The binder covered a largely helical surface on a rubrerythrin diiron-binding domain-containing protein from the PVC group, where aromatic and aliphatic side chains lay among several acidic ones. All structures and changes in binding described here were computed, and none was measured.

Target sequence: MPFDQTKDVLNHARKFHHRLSEFYEDLKDSADMERTRALLDYLSRHEQYLEDCLEEFQQDVDKNVLDSYFQYGSDASKLSGISDFEIKDDMEIEDVVAAAMHFDACLIKFYREIAQKAHTAKVREVFENLLVMEEHEQIELSKTTLELGLVETGHRE

Starting design: DDDDDEEIEEIYEKSLSKLNEVYDETIKELKKKKKKGEVSSDQILFVRFRFNRPKPKLYLIYLLALL

This is the structural model for those sequences.
Amino acid sequence: MPFDQTKDVLNHARKFHHRLSEFYEDLKDSADMERTRALLDYLSRHEQYLEDCLEEFQQDVDKNVLDSYFQYGSDASKLSGISDFEIKDDMEIEDVVAAAMHFDACLIKFYREIAQKAHTAKVREVFENLLVMEEHEQIELSKTTLELGLVETGHRE
Amino acid sequence: DDDDDEEIEEIYEKSLSKLNEVYDETIKELKKKKKKGEVSSDQILFVRFRFNRPKPKLYLIYLLALL
């Protein structure tokens, strides 16, 4: 097919969440501290929940929306940041948070660009809603890790 | 000790069960409204995302309590 449909874009996002869940699970082998391993367990489970949410959404969405085509190809829509992320032998909590923030930023950029390419207001609304939700997930991660004492606020500068 | 860990696990399981009950009933009710055209798939998705925030956070709190 020369152009992506909404369902193809959703499948890419679901696949990204699945790969993130696996990445965090595998990364536990590189984490010495139990608090770091707990954060990785949380992230893995959270990403699986997000994949499941998108799967159920895709099953509930009107077929007309799912079958809608985008105006241009989705080359800018690739979610490839996982394989490019450098893994350290001794991952600390701050490293894990930085990785999670990076991947959330990739997904935020992906949804923003997809929404801009949407032909109809309904398709655009879907991806603008997903964009807003991912922005909130990024904020919630920072808030949760600080509130539970997993990261130091550190002196800036 | 092991007795404290079992108690913490029991509290976590009961709390999670309650969250799941509220979630399942809420989603069930929203799906009925969707069938009537009163709620959209996007609105159900927002609810699913929001209900999943407490669950991962509760799990993290549980794991940290075991440490």

The 67-residue minibinder engaged mainly through its second helix. Its L45 and F49 lay against the target's C53 and M133, its R48 and K57 formed salt bridges with target carboxylates, and its C-terminal leucines reached the target's R35, L148 and L150. Each variant was compared with the parent sequence, the best design found up to that point.

For the R48N/K57E variant, the predicted strength of binding shrank sharply. Binder R48 had paired with the target's E56 and D60, and K57 with its E140 and E147, but the variant could not be placed reliably. Removing one positive charge and reversing another plausibly suited this acidic surface poorly.

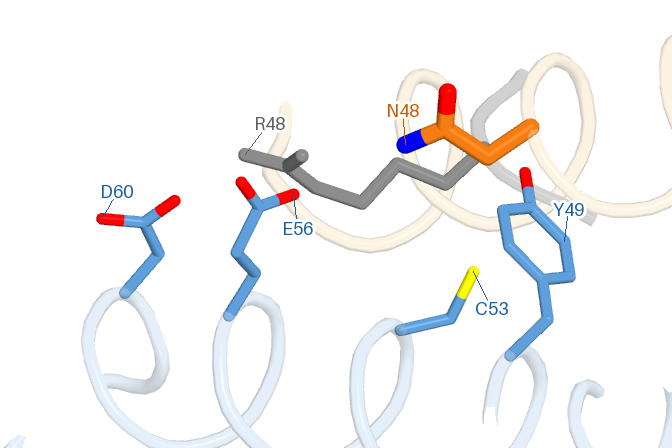
R48N near target Y49, C53, E56 and D60, with the old side chain gray, the new one orange and target residues blue. Only one of the repeated predictions is pictured each time, with dashes for its possible hydrogen bonds; the text follows the consensus of the predictions, so the two can differ.

Once F46K/I61E was in the sequence, predicted affinity was higher, and both substitutions were kept. The new side chains touched the same target residues as the old, M133 and L148 respectively, while binder K57 lost its salt bridge to target E140. These contacts did not explain the gain, although charged residues may have suited partly exposed sites.

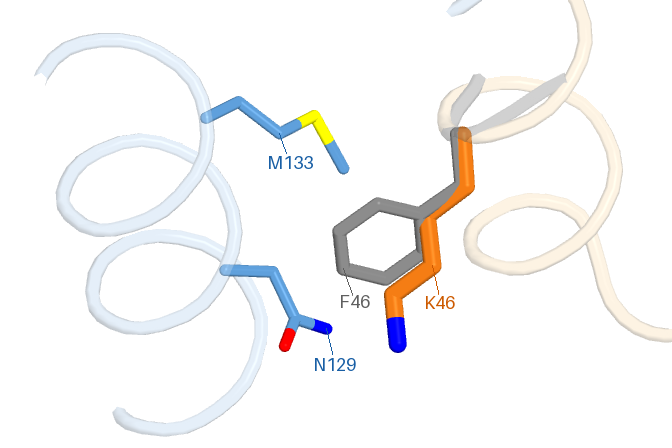
F46K beside target N129 and M133.

Applied to the parent sequence, Y59F favored binding in the model and was carried forward. Phenylalanine rested against the target's D41 and R45 as tyrosine had, so the hydroxyl appeared dispensable. Elsewhere, binder Y23 gained a hydrogen bond to target E56.

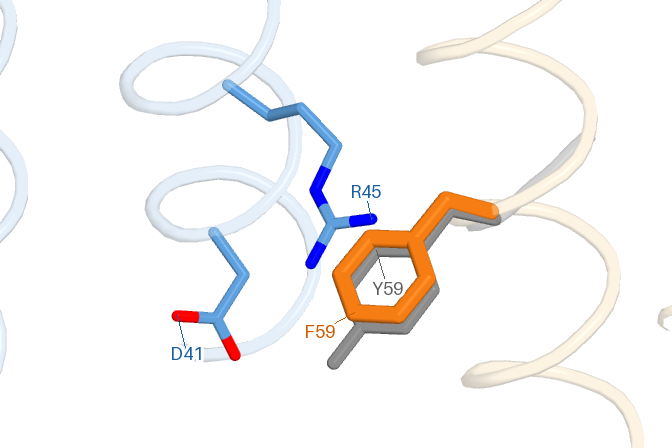
Y59F beside target D41 and R45.

Introduced into the binder, L64A/L67Q compromised predicted affinity. A64 still reached the target's L148 and L150 but not R35, and Q67 gave up the leucine's contacts with target E34 and R35. The C-terminus seemed to need its hydrophobic bulk in this pose.

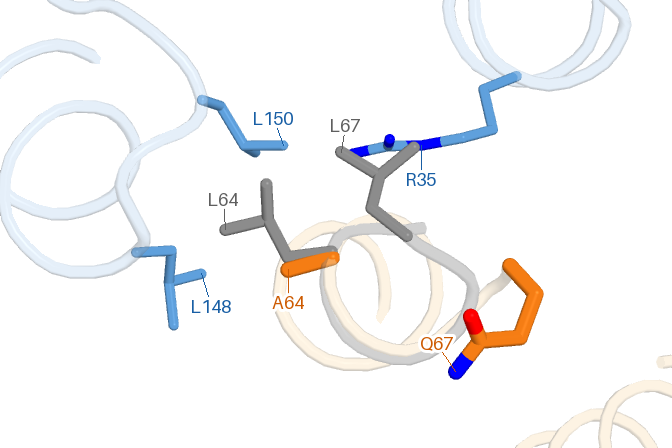
L64A/L67Q near target R35, L148 and L150, with the old binder laid onto the new pose.

F59V was predicted to be strongly unfavorable for binding. Valine made no lasting contact where the ring had met the target's D41 and R45. A short, branched side chain probably could not span the gap, and it is also a poorer helix former.

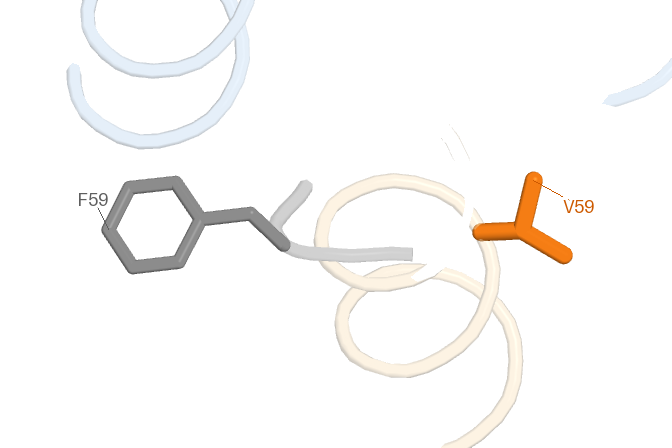
F59V, with the old binder laid onto the new pose and no target residue close enough to be drawn.

For the L67Q variant, the computed strength of binding fell. Glutamine again failed to replace the leucine against target E34 and R35. This substitution was therefore harmful by itself in this parent, and could have accounted for the earlier loss with L64A/L67Q.

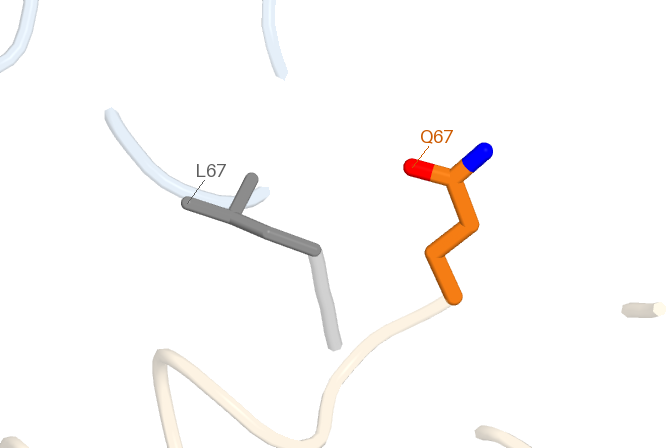
L67Q, with the old binder laid onto the new pose and no target residue near enough to show.

With Y23K/N52A in the sequence, predicted affinity was much lower. K23 lay against target Y49 in place of the tyrosine's hydrogen bond to target E56, and A52 kept target Y49 but lost C53. The binder shifted, breaking the salt bridge from its R48 to target D60. Neither substitution could be blamed alone.

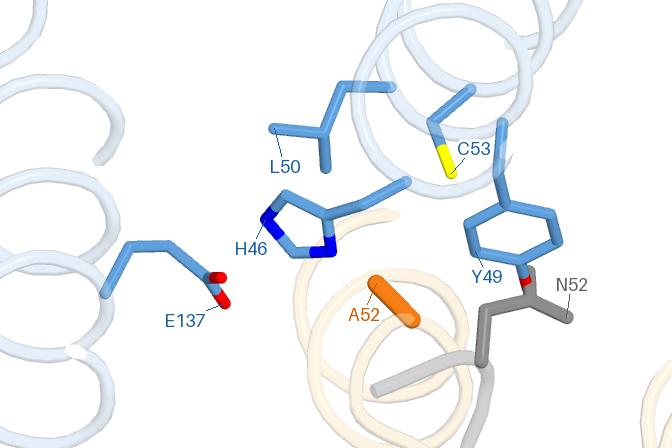
N52A among target H46, Y49, L50, C53 and E137.

Applied to the parent sequence, V47A/R48Q disfavored binding in the model. Position 47 made no persistent contact in either form. Q48 stayed against target C53 but offered only a hydrogen bond to E56, where arginine had formed salt bridges with E56 and D60. The missing charge was a likely cost in this pose.

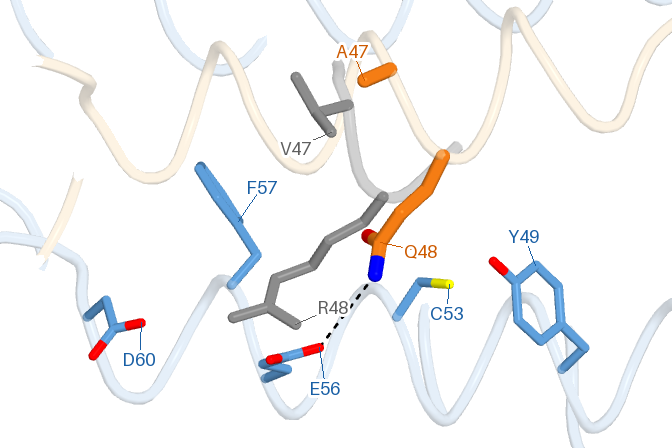
V47A/R48Q near target Y49, C53, E56, F57 and D60.

Introducing R48Q/K57R gave a severely compromised predicted affinity. No dependable placement emerged to compare with the parent's salt bridges, from R48 to target E56 and D60 and from K57 to target E147. Keeping a positive charge at position 57 was evidently insufficient in this combination.

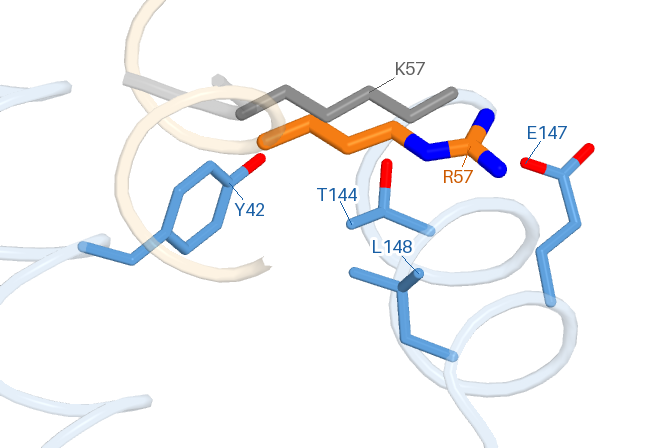
K57R near target Y42, T144, E147 and L148, with the variant laid onto the earlier design's pose.

F49I/E61Y was unfavorable for modelled binding. Isoleucine retained the phenylalanine's contacts with target L50, C53, M133 and E137. Y61, however, left target L148 for E34, R35 and A38, hydrogen bonding to the backbone of R35. The binder adopted a different pose, so the loss could not be read as a local effect.

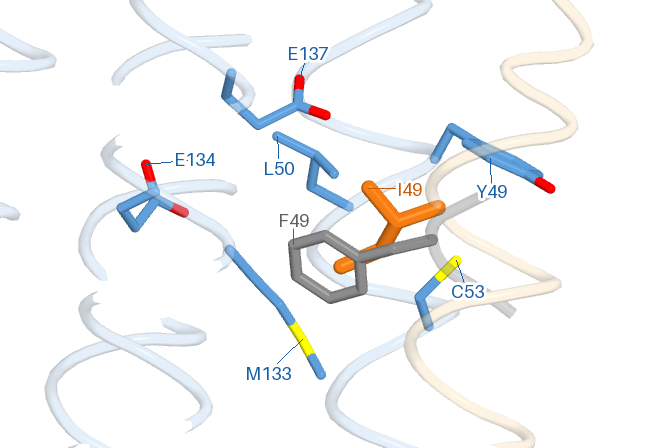
F49I among target Y49, L50, C53, M133, E134 and E137.

For the D42E/L60V variant, the predicted strength of binding dropped steeply. D42 had hydrogen bonded to target N129 near the like-charged E125, whereas E42 reached target F57 and V126 and paired with K122. V60 left the leucine's site at target A38, Y42 and L148 for T144 and E147. The pose shifted and binder R53 lost its salt bridge to target E137; together these losses apparently outweighed the new pairings.

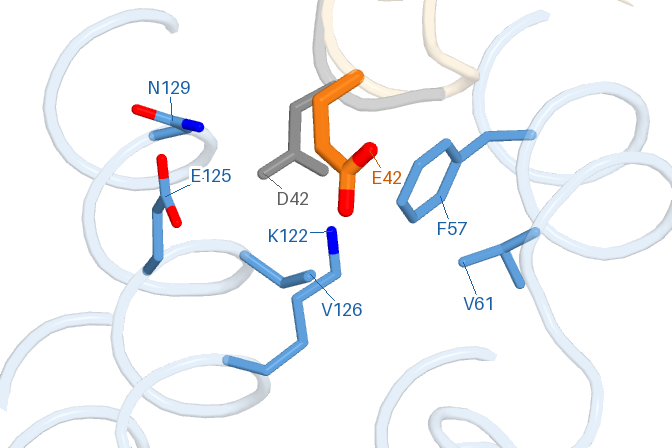
D42E near target F57, K122, E125, V126 and N129.

Once K34H/L67W was in the sequence, computed affinity was far lower. Histidine preserved the lysine's hydrogen bond to the backbone of target D60. Tryptophan kept target R35 and traded E34 for L148, V151 and E152, but binder K57 parted from target E147 and binder L60 from target A38. The large ring may have disturbed its neighbors, although the lost lysine charge could also have mattered.

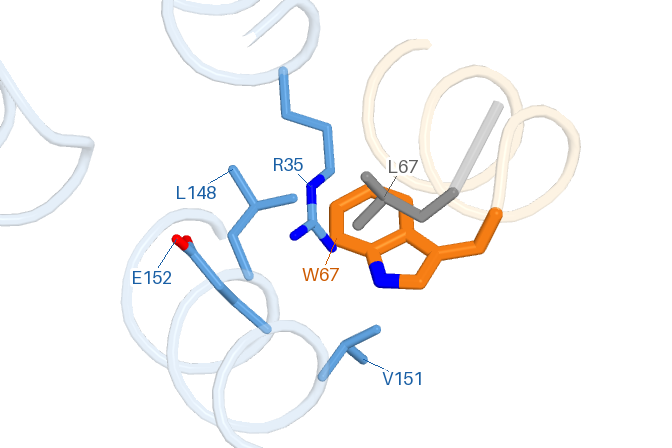
L67W near target R35, L148, V151 and E152, with the old binder laid onto the new pose.

Applied to the parent sequence, D42V/P56L was roughly binding-neutral in the model and was not retained. V42 touched target F57 and N129, removing the charge near E125 but also the hydrogen bond to N129. L56 kept target Y42 and exchanged H46 and Y49 for E140 and L141. The binder shifted, and gains and losses appeared to cancel.

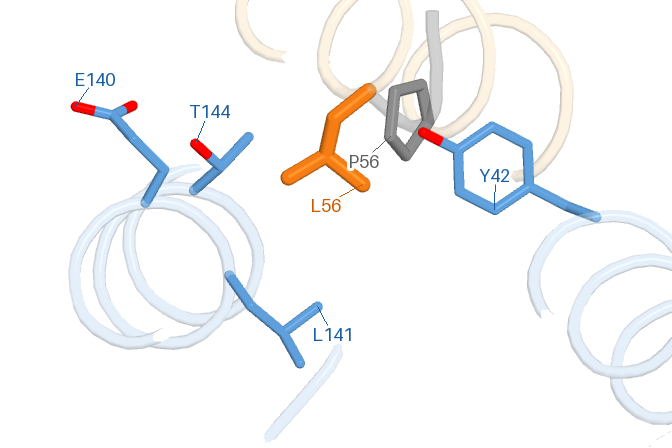
P56L near target Y42, E140, L141 and T144, with the old binder laid onto the new pose.

Introduced into the binder, L45A/E61D greatly compromised predicted affinity. L45 had sat among the target's C53, F57, L130 and M133, of which alanine reached only F57 and M133. D61 also fell short of target L148. An underfilled hydrophobic site was a plausible cause, though the two truncations were not separated.

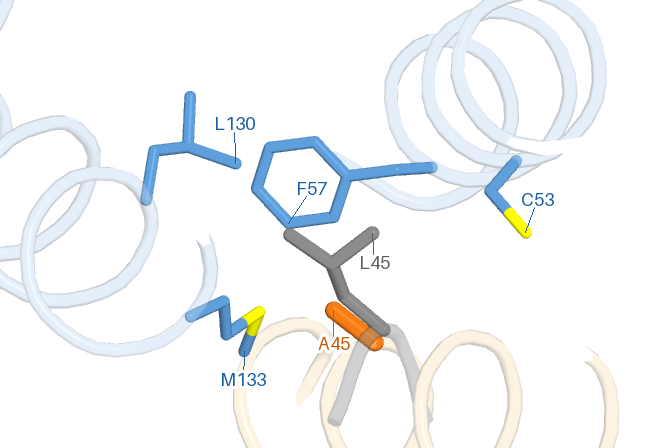
L45A among target C53, F57, L130 and M133.

K55R/P56V was predicted to be unfavorable for binding. R55 added a hydrogen bond to the lysine's contact with target Y49, but V56 only grazed target Y42, where proline had met Y42, H46 and Y49. The pose shifted, and valine seemed too short to gain the contacts that leucine had found.

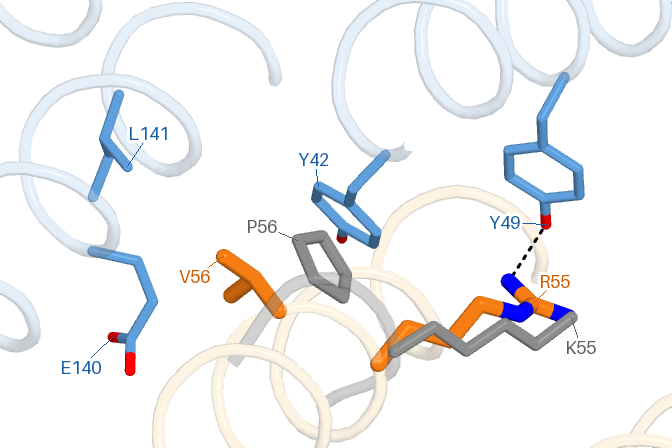
K55R/P56V near target Y42, Y49, E140 and L141, with the old binder laid onto the new pose.

For the D42M/P56L variant, the predicted strength of binding grew, and it became the parent sequence. M42 lay against target F57, V126 and N129 without the aspartate's charge near E125, and L56 met target Y42 and L141. The pose shifted, with binder K31 pairing with target E56 and binder K46 hydrogen bonding to target N129. Since D42V/P56L had been neutral, the advantage over that variant belonged to methionine, probably through its longer reach to V126.

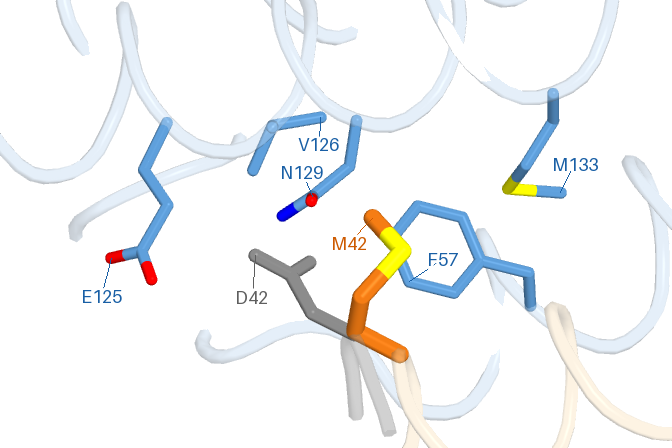
D42M near target F57, E125, V126, N129 and M133.

With K46L/F49V in the sequence, predicted affinity was lower. L46 kept target M133 but lost the lysine's hydrogen bond to N129. V49 touched target L50, M133 and E137 as phenylalanine had, presumably filling the space less well, and binder N52 lost its hold on target E137. Either substitution may have contributed.

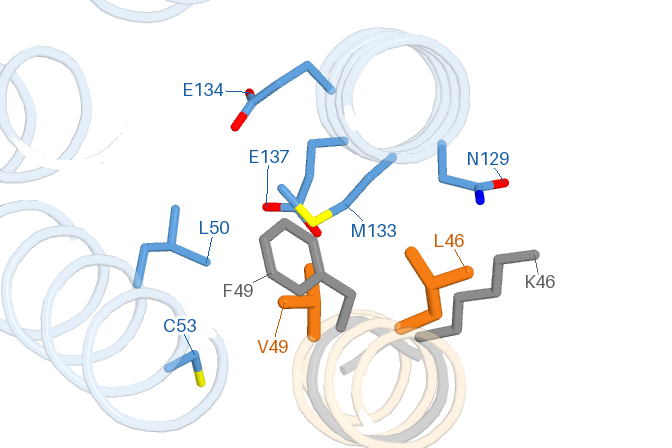
K46L/F49V near target L50, C53, N129, M133, E134 and E137.

Applied to the current parent sequence, L64A/L67Q favored binding in the model and was kept. A64 retained target L150 but not L148, and Q67 left target R35. These losses did not explain the gain. The same pair had been unfavorable before D42M/P56L, which suggested that the shifted binder depended less on its terminal leucines.

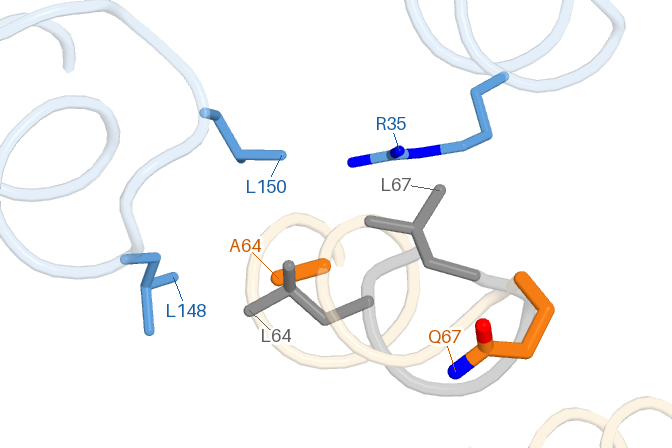
L64A/L67Q near target R35, L148 and L150.

Introducing D4R/R48Q left predicted affinity about the same, and the parent was retained. Position 4 made no lasting target contact either way. Q48 lost the salt bridge to target E56, kept C53 and formed a backbone hydrogen bond to Y49. The arginine may have mattered less now that it no longer paired with target D60 and binder K31 also served E56.

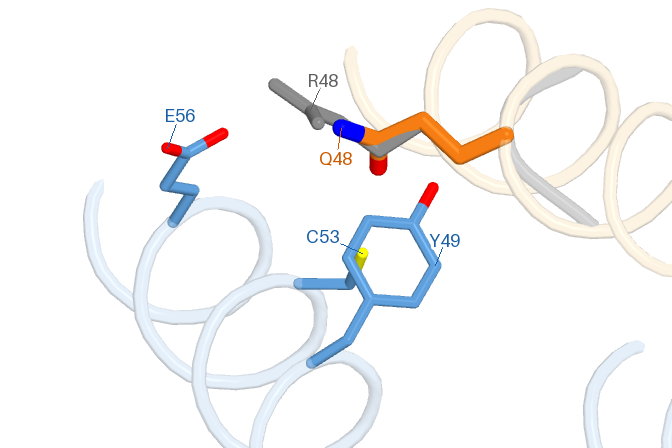
R48Q beside target Y49, C53 and E56.

The best design overall carried D42M/F46K/P56L/Y59F/I61E/L64A/L67Q. It was predicted to bind far better than the starting design, with a confidently modelled interface.

Final design: DDDDDEEIEEIYEKSLSKLNEVYDETIKELKKKKKKGEVSSMQILKVRFRFNRPKLKLFLEYLAALQ

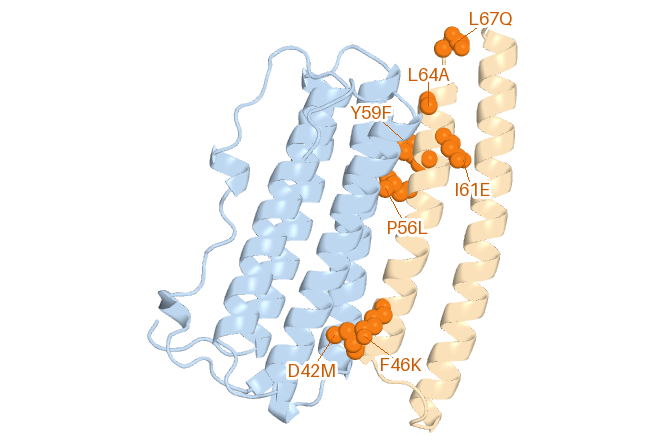
The final complex, with the target pale blue, the binder pale orange and side chains that differ from the start as orange spheres.

The predictions favored a binder that laid sizeable hydrophobic side chains along its second helix. These were M42 against target F57 and V126, L45 against target C53, F57 and M133, and F49 against target L50 and M133. Further along, L56 met target Y42 and L141, F59 had come to rest against target A38, L39 and Y42, and L60 lay on target T144, T145 and L150. Polar residues bordered this strip: binder K31 and R48 paired with target E56, K34 with target D60 and R53 with target E140, while K46 and N52 hydrogen bonded to target N129 and E137.

The predictions disfavored shortening the hydrophobic side chains, particularly to valine, although only at position 59 was this tested alone. They also argued, less directly, against an aspartate at position 42 near target E125, the removal of positive charge facing the acidic residues, and large aromatic rings at positions 61 and 67. The value of R48 and of the terminal leucines appeared to depend on the pose, so such positions merit retesting whenever the binder shifts.